# Reshaping an antibody Fv against a BolA family regulator

The target is a BolA family transcriptional regulator from Alphaproteobacteria.

Target sequence: MQKPIETLIRTRLTKGLDLRYLQIENQSHLHAGHKAMQGVTHAETHFVLRLWAKEFESLSLVKQQRLVYGLLKDLMPQPIHALSLKIKSELDFSG

Starting Fv, numbered sequentially along each chain: VH: EVQLLESGGGLVQPGGSLRLSCAASGFTLSSYAMAWVRQAPGKGLEWVSLLSRDDGKTYYADSVKGRFTISRDNSKNTLFLQMNRLRVEDTAVYFCVRYNSRYTYRIDLWGRGTLVTVSS VL: DIQMTQSPSTLSASVGDRVTMTCRASQTVVKALAWYQQKPGKAPKLLIYQAEDLQSGIPSRFSGSGSGTEFTLTISSLQPDDVATYYCQQSQSYFTFGLGTKVEIK

Here is the predicted structure of the unmutated complex.
């Protein structure tokens, strides 16, 4: 399976939330300490998630974050070393 | 009344250039992601280009990348599409469109369209 | 890039019939799916966004459903005014339209 951790994130969030959108950005390459490593293009340790779900409409930002982290917490800190959430109902285009 | 009105279409030879304009009324153009969508005669819809709301970044379909430039003039509330090195396959009605970006992108306002014909 | 496949390409039905058309995405688009109606010589008009949400001013006989890769537009009772071509569009990754479903009355 290509990108097994990204796939797992997508599956869990899709199962646990009525998602309106989900964008998953792998940023592991920005935090690799050793650029000389062969084939490091497969690292999956640092992510930014941009998302909105129907459940968020009635929740504060803190509760929205707790809901998302709760679905993924057993994947942290291993294999997911860092997870950043961008929870906004107003989508910005990012390609 | 909220509307978009395109102008600048016409007949042009292959390799030529054309500049389309889209005047927005009833809303502030810079508060929305704006785009161009085209439709060749008798064919379906094709997204061409988008100008993002927040940072003004531009995005292009592969078929027009490097040849077309989307821009806006906020003081005139007008969107533009500069089309260079035109090809016969660029022949289409070009629609100026406004995206609503709440939850998902969708086009909630279409202009009437302007016809661009690229022919020898 | 995400490809959108619409079916059928042409659909003939009688006034009053329940009409259903589909749109398939090559990758998941979650609910980032909109439906548009276009009559000849006119600009398209938004019907449904977020796969299932009815745009303001659109008759309630139009409804949408689906998530992920499979989506359906339904007209519960076909009216003469509904003769048009219907396009889906995904907005999960850039924007891709389907090729359209032309609806005709028998």
């Amino acid at each position: 399976m290509q990108k097994p951790i990204e796939t797992l994130i997508r599956t869990r969030l899709t199962k646990g939330l009525d998602l309106r959108y989900l964008q998953i950005e792998n940023q592991s390459h920005l935090h690799a300490g050793h650029k000389a490593m062969q084939g490091v293009t497969h690292a999956e340790t640092h992510f930014v998630l941009r998302l909105w779900a129907k459940e968020f409409e009635s929740l504060s930002l803190v509760k929205q974050q707790r809901l998302v982290y709760g679905l993924l917490k057993d994947l942290m800190p291993q294999p997911i070393h860092a997870l950043s959430l961008k929870i906004k109902s107003e989508l910005d285009f990012s390609g | 009344e909220v509307q978009l009105l395109e102008s600048g279409g016409g007949l042009v030879q292959p390799g030529g250039s054309l500049r389309l304009s889209c005047a927005a009324s009833g809303f502030t153009l810079s508060s929305y992601a704006m785009a161009w969508v085209r439709q060749a005669p008798g064919k379906g819809l094709e997204w061409v280009s988008l100008l993002s709301r927040d940072d003004g970044k531009t995005y292009y379909a592969d078929s027009v990348k490097g040849r077309f430039t989307i821009s806006r003039d906020n003081s005139k509330n007008t969107l533009f599409l500069q089309m260079n090195r035109l090809r016969v396959e660029d022949t289409a009605v070009y629609f100026c469109v406004r995206y609503n970006s709440r939850y998902t992108y969708r086009i909630d306002l279409w202009g009437r369209g302007t016809l661009v014909t690229v022919s020898s | 890039d995400i490809q959108m496949t619409q079916s059928p390409s042409t659909l003939s039905a009688s006034v009053g019939d329940r009409v259903t058309m589909t749109c398939r995405a090559s990758q998941t688009v979650v609910k980032a799916l909109a439906w548009y109606q276009q009559k000849p010589g006119k600009a398209p008009k938004l019907l449904i966004y977020q796969a299932e949400d009815l745009q303001s001013g659109i008759p309630s006989r139009f409804s949408g459903s689906g998530s992920g890769t499979e989506f359906t537009l339904t007209i519960s009772s076909l009216q003469p005014d509904d003769v048009a071509t219907y396009y889906c569009q995904q907005s999960q990754s850039y924007f891709t339209f389907g090729l359209g479903t032309k609806v005709e009355i028998k």

All structures and binding changes here are computed from each variant's predicted interface, not measured.

## 1. What do heavy Tyr103→Leu and Tyr105→Arg do?

Both tyrosines sit in CDR-H3, with unknown contacts because the starting Fv cannot be placed reliably on the target. The pair is predicted to diminish binding. Placement remains uncertain, so no contact explains the loss.

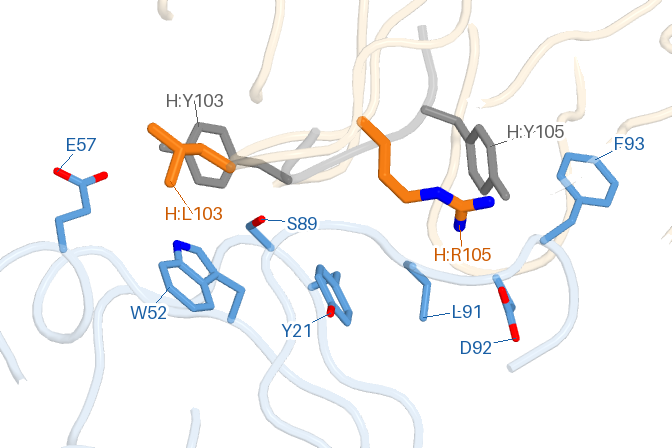
Heavy Tyr103→Leu and Tyr105→Arg, with old side chains gray, new ones orange, and target residues including Trp52 and Leu91 blue. These views use one predicted model apiece and draw its polar contacts as dashes; the text follows the consensus of the predictions, so the two can differ.

## 2. How does heavy Leu50→Glu fare?

This CDR-H2 leucine also has no known partners yet. Replacing it comes out behind in the prediction, again without a dependable pose. A charge may be unwelcome in place of a hydrophobic side chain here.

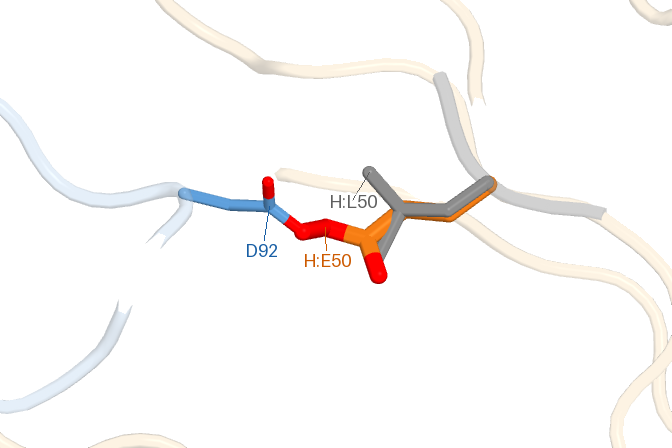
Heavy Leu50→Glu near target Asp92, with the old binder laid onto the new pose.

## 3. What about heavy Tyr105→Phe with light Glu52→Asp?

One swap removes a hydroxyl and the other shortens a CDR-L2 acid; neither old residue has assignable contacts. The design is predicted to bind better and becomes the running best.

Heavy Phe105 rests against target Leu91, Asp92 and Phe93, while light Asp52 forms a salt bridge with target Arg20. Either ring packing or charge pairing could account for the gain.

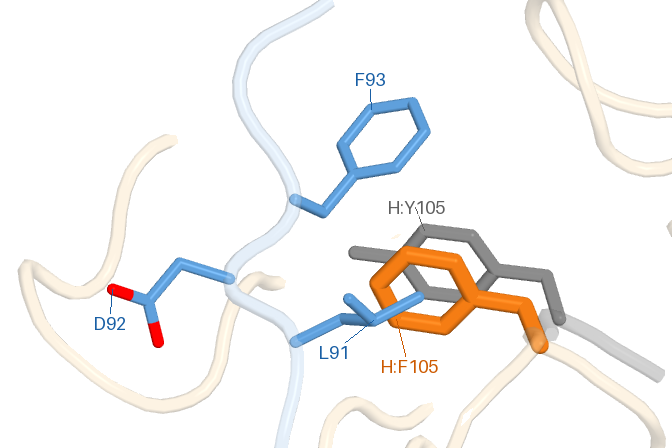
Heavy Tyr105→Phe beside target Leu91, Asp92 and Phe93.

## 4. What follows from heavy Tyr59→His, heavy Ser101→Arg and light Phe95→Asn?

Heavy Tyr59 and light Phe95 both touch target Phe93. Heavy Ser101 hydrogen-bonds to target Glu90 and pairs backbones with target Leu91.

Predicted binding falls, and the pose becomes uncertain. Arginine may crowd the serine's site, or the more polar replacements may cover target Phe93 poorly.

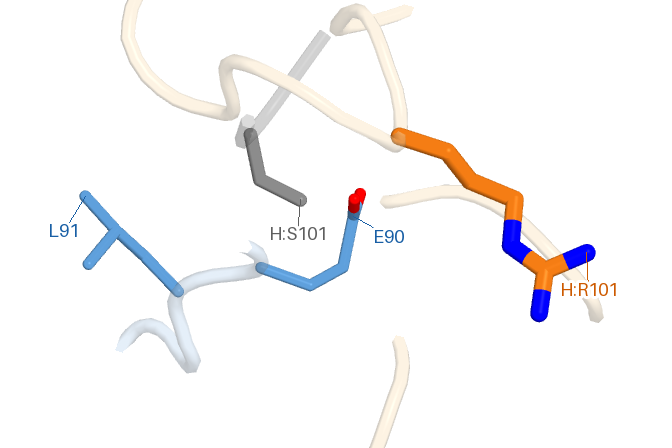
Heavy Ser101→Arg laid onto the earlier pose, near target Glu90 and Leu91.

## 5. Where do heavy Asp54→Ser and Phe105→Tyr lead?

Heavy Asp54, in CDR-H2, sits near another negative charge, target Asp92. Heavy Phe105 lies along target Leu91 through Phe93. Predicted binding is essentially unchanged, so neither swap is kept.

Heavy Ser54 hydrogen-bonds to target Asp92, and heavy Tyr105 to the backbone of target Phe93. These attractive contacts bring no evident net benefit, though opposing effects could be cancelling.

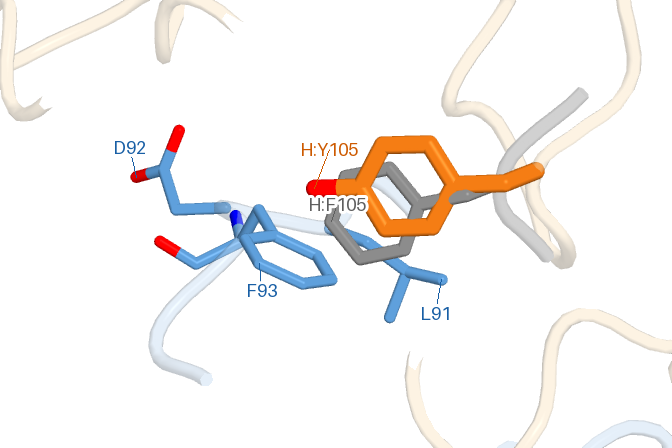
Heavy Phe105→Tyr with target Leu91, Asp92 and Phe93.

## 6. How do heavy Arg102→Tyr, Tyr103→Arg and Phe105→Ser play out?

Heavy Arg102 grazes target Ser89 and Glu90. Heavy Tyr103 leans on target Trp52 and pairs backbones with target Ser89, while heavy Phe105 covers target Leu91 through Phe93.

The design is predicted to bind far worse and has no reliable placement. Losing both packing rings is a plausible cause, although no swap is tested alone.

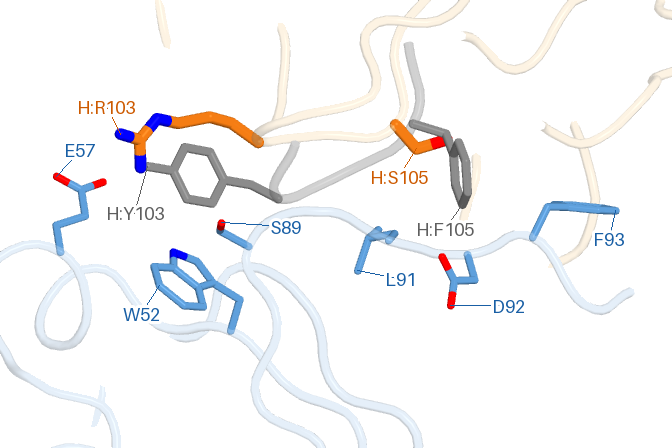
Heavy Tyr103→Arg and Phe105→Ser laid onto the earlier pose, near target Trp52, Ser89 and Leu91.

## 7. What happens with heavy Arg102→Ile and Phe105→Leu?

Branched hydrophobic residues replace the arginine skimming target Ser89 and Glu90 and the ring beside target Leu91. This design comes out behind in the prediction, with its pose unresolved. Hydrophobicity alone may be insufficient at heavy 105, though losing the arginine could also matter.

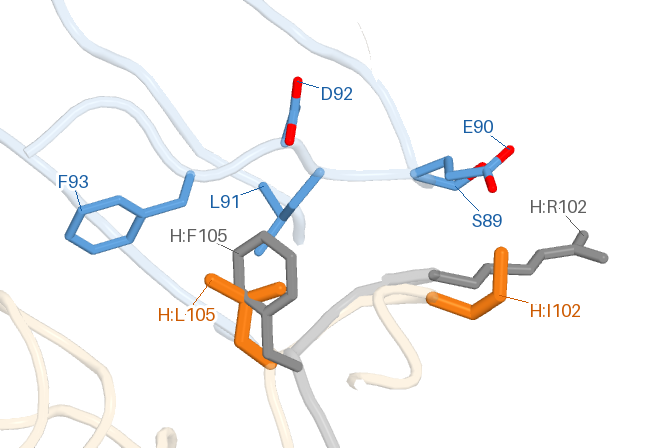
Heavy Arg102→Ile and Phe105→Leu along target Ser89 through Phe93.

## 8. What comes of heavy Asp54→Asn, heavy Ile107→Leu and light Val30→Thr?

Heavy Asp54 faces the like-charged target Asp92, heavy Ile107 has no consistent partner, and light Val30, in CDR-L1, touches target Leu19. Together, the swaps are predicted to boost binding greatly, and all three enter the running best.

Light Thr30 contacts target Leu19, Arg20 and Tyr21 and hydrogen-bonds to the backbone of target Leu22. Heavy Asn54 only brushes the target, and heavy Leu107 makes no lasting contact. Elsewhere, heavy Trp47 reaches target Phe93, while target Asp92 trades a salt bridge with heavy Arg53 for a hydrogen bond with heavy Ser52.

Threonine keeps valine's shape but adds a hydroxyl, which probably suits the target strand's polar backbone. Reduced repulsion at heavy 54 may contribute too.

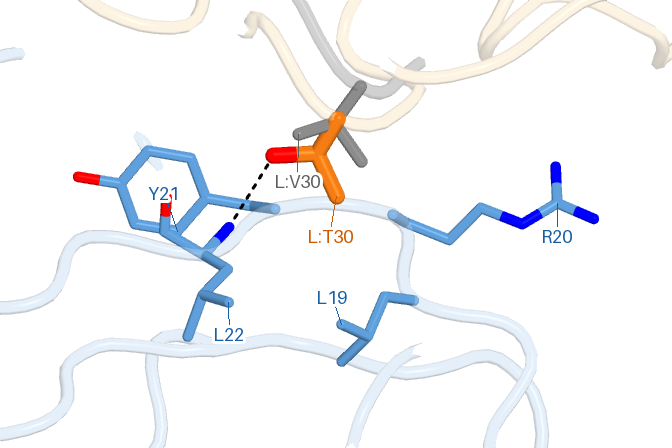
Light Val30→Thr beside target Leu19, Arg20, Tyr21 and Leu22.

## 9. What does light Tyr94→Lys change?

This CDR-L3 tyrosine lies against target Phe93. With lysine there, the design comes out far behind in the prediction.

Light Lys94 still touches target Phe93 and adds target Gly95, but heavy Tyr99 loses its hydrogen bond to the backbone of target Leu91. A flexible, charged chain probably supports the target's phenyl ring less well than another ring does.

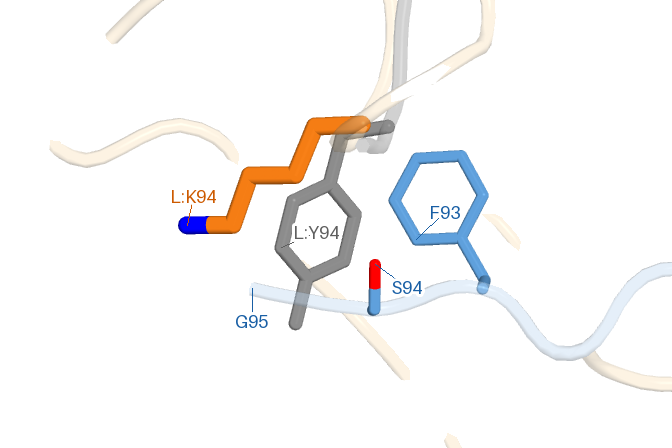
Light Tyr94→Lys near target Phe93, Ser94 and Gly95.

## 10. And light Asp53→Glu together with light Tyr94→Lys?

Light Asp53 forms salt bridges with target Arg20 and Lys54, and light Tyr94 meets target Phe93. The combination is predicted to bind worse than the running best.

Light Glu53 keeps both bridges, and light Lys94 still reaches target Phe93. Given design 9, lysine is the likely liability; the longer acid may soften the loss.

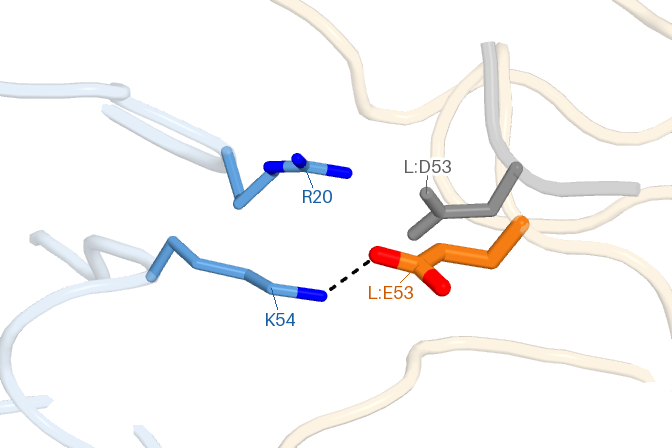
Light Asp53→Glu with target Arg20 and Lys54.

## 11. How about heavy Tyr99→Trp, light Asp53→Ala and light Ser91→Phe?

Heavy Tyr99 presses against target Leu91 and hydrogen-bonds to its backbone, while light Ser91 just grazes it. Light Asp53 pairs with target Arg20 and Lys54.

Predicted binding drops sharply, leaving no trustworthy pose. The larger rings may crowd target Leu91, and alanine cannot form salt bridges; either could be responsible.

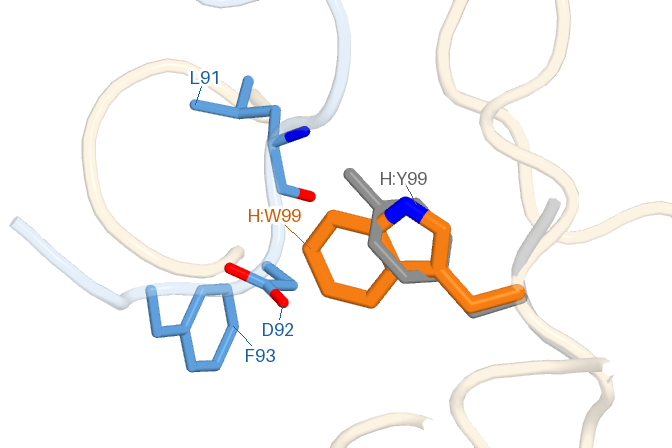
Heavy Tyr99→Trp laid onto the earlier pose, near target Leu91, Asp92 and Phe93.

## 12. What is the effect of heavy Tyr59→Lys and Ser101→Leu?

Heavy Tyr59 flanks target Phe93, and heavy Ser101 hydrogen-bonds to target Glu90. These swaps are predicted to diminish binding severely.

Heavy Leu101 keeps the backbone pairing with target Leu91 but loses the bond to target Glu90. Heavy Lys59 still touches target Phe93, though heavy Trp47 no longer does. The missing serine hydroxyl and thinner aromatic cover are both plausible causes.

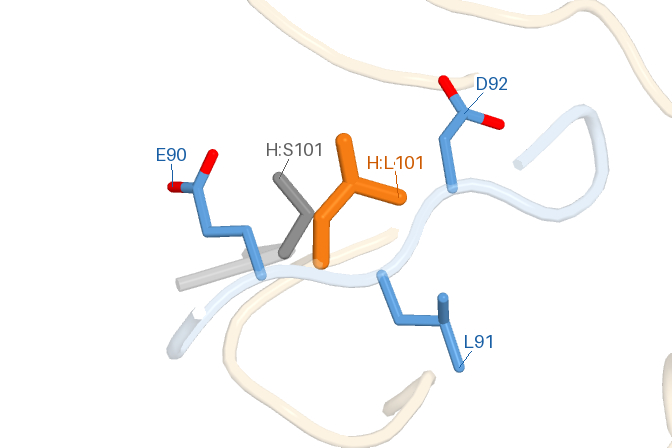
Heavy Ser101→Leu beside target Glu90, Leu91 and Asp92.

## 13. How does heavy Phe105→Trp compare?

In the running best, heavy Phe105 contacts target Trp52 and Leu91. Tryptophan is predicted to bind far better and is carried forward.

Heavy Trp105 retains both partners, extends to target Arg20 and Tyr21, and hydrogen-bonds to the backbone of target Ser89. The gain belongs to this swap alone, probably because the broad indole spans the target's strand and terminal loop while offering an NH donor that phenylalanine lacks.

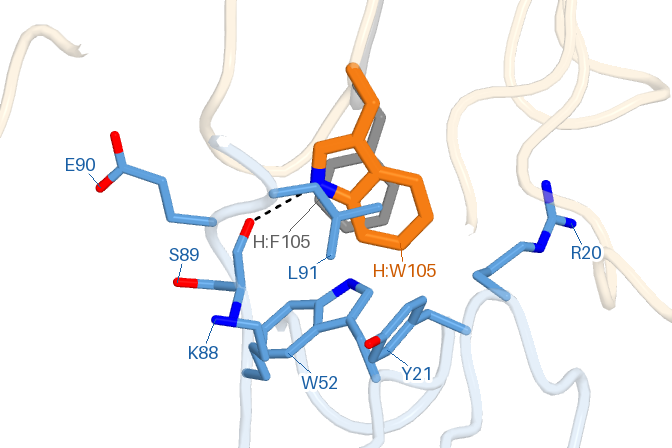
Heavy Phe105→Trp among target Arg20, Tyr21, Trp52, Ser89 and Leu91.

## 14. What do heavy Ser101→Tyr, heavy Trp105→Gln and light Gln92→Asn bring?

Heavy Ser101 bonds to target Glu90 and Leu91, and heavy Trp105 reaches from target Tyr21 to Leu91. Light Gln92 touches target Tyr21 and hydrogen-bonds to the backbone of target Leu22.

The prediction puts this design far behind, without a settled pose. Crowding at heavy 101, the lost indole and shorter reach at light 92 could each contribute.

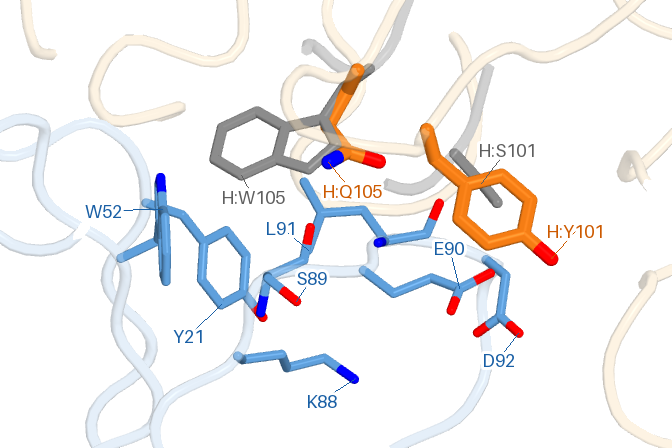
Heavy Ser101→Tyr and Trp105→Gln laid onto the earlier pose, near target Tyr21, Trp52, Glu90 and Leu91.

## 15. What happens with heavy Tyr103→Gly?

Heavy Tyr103 sits against target Trp52 and Ser89, sharing a backbone hydrogen bond with the latter. Glycine is predicted to bind worse.

The backbone bond survives, but the packing disappears, and heavy Leu50 and Ser52 stop packing against target Asp92. The ring apparently matters, although glycine's flexibility could also loosen the loop.

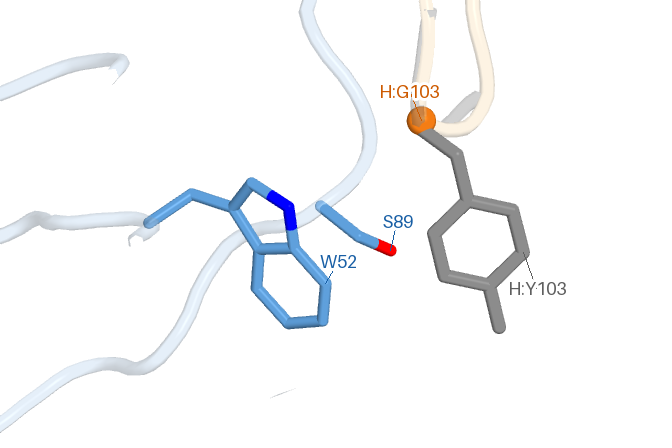
Heavy Tyr103→Gly beside target Trp52 and Ser89.

## What this target wants

Design 13 is the overall best, with a confident modelled interface and far better predicted binding than the start. It carries heavy Asp54→Asn, Tyr105→Trp and Ile107→Leu, plus light Val30→Thr and Glu52→Asp.

Final sequence: VH: EVQLLESGGGLVQPGGSLRLSCAASGFTLSSYAMAWVRQAPGKGLEWVSLLSRNDGKTYYADSVKGRFTISRDNSKNTLFLQMNRLRVEDTAVYFCVRYNSRYTWRLDLWGRGTLVTVSS VL: DIQMTQSPSTLSASVGDRVTMTCRASQTVTKALAWYQQKPGKAPKLLIYQADDLQSGIPSRFSGSGSGTEFTLTISSLQPDDVATYYCQQSQSYFTFGLGTKVEIK

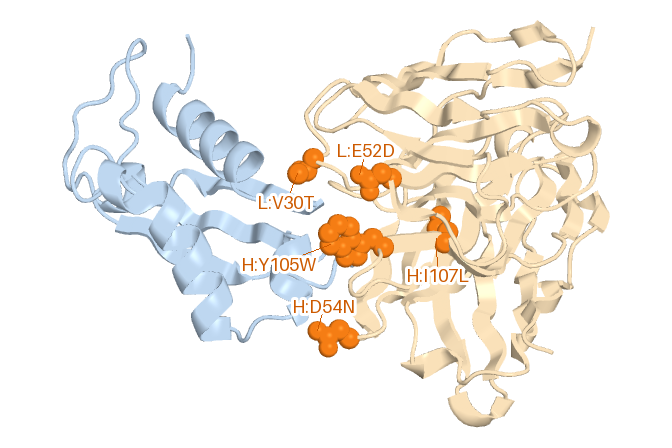
The final complex, with the target pale blue, the binder pale orange and side chains changed from the start as orange spheres.

The predictions favor aromatic packing, most clearly tryptophan at heavy 105, tyrosine at heavy 103 against target Trp52, and tyrosine at light 94 against target Phe93. Single swaps support each. Heavy Trp47, Leu50 and Tyr59 and light Phe95 also surround target Phe93.

Polar preferences are less certain because they come from combined swaps. The predictions favor a small hydrogen-bonding residue at heavy 101 for target Glu90, and a neutral one at heavy 54 near target Asp92. Acids at light 52 and 53 complement target Arg20, while light Thr30, light Gln92 and heavy Tyr99 bond to the target's backbone.

They argue against trading interface rings for charged or tiny side chains, placing an acid at heavy 50 and, more tentatively, adding bulk at heavy 99 or 101.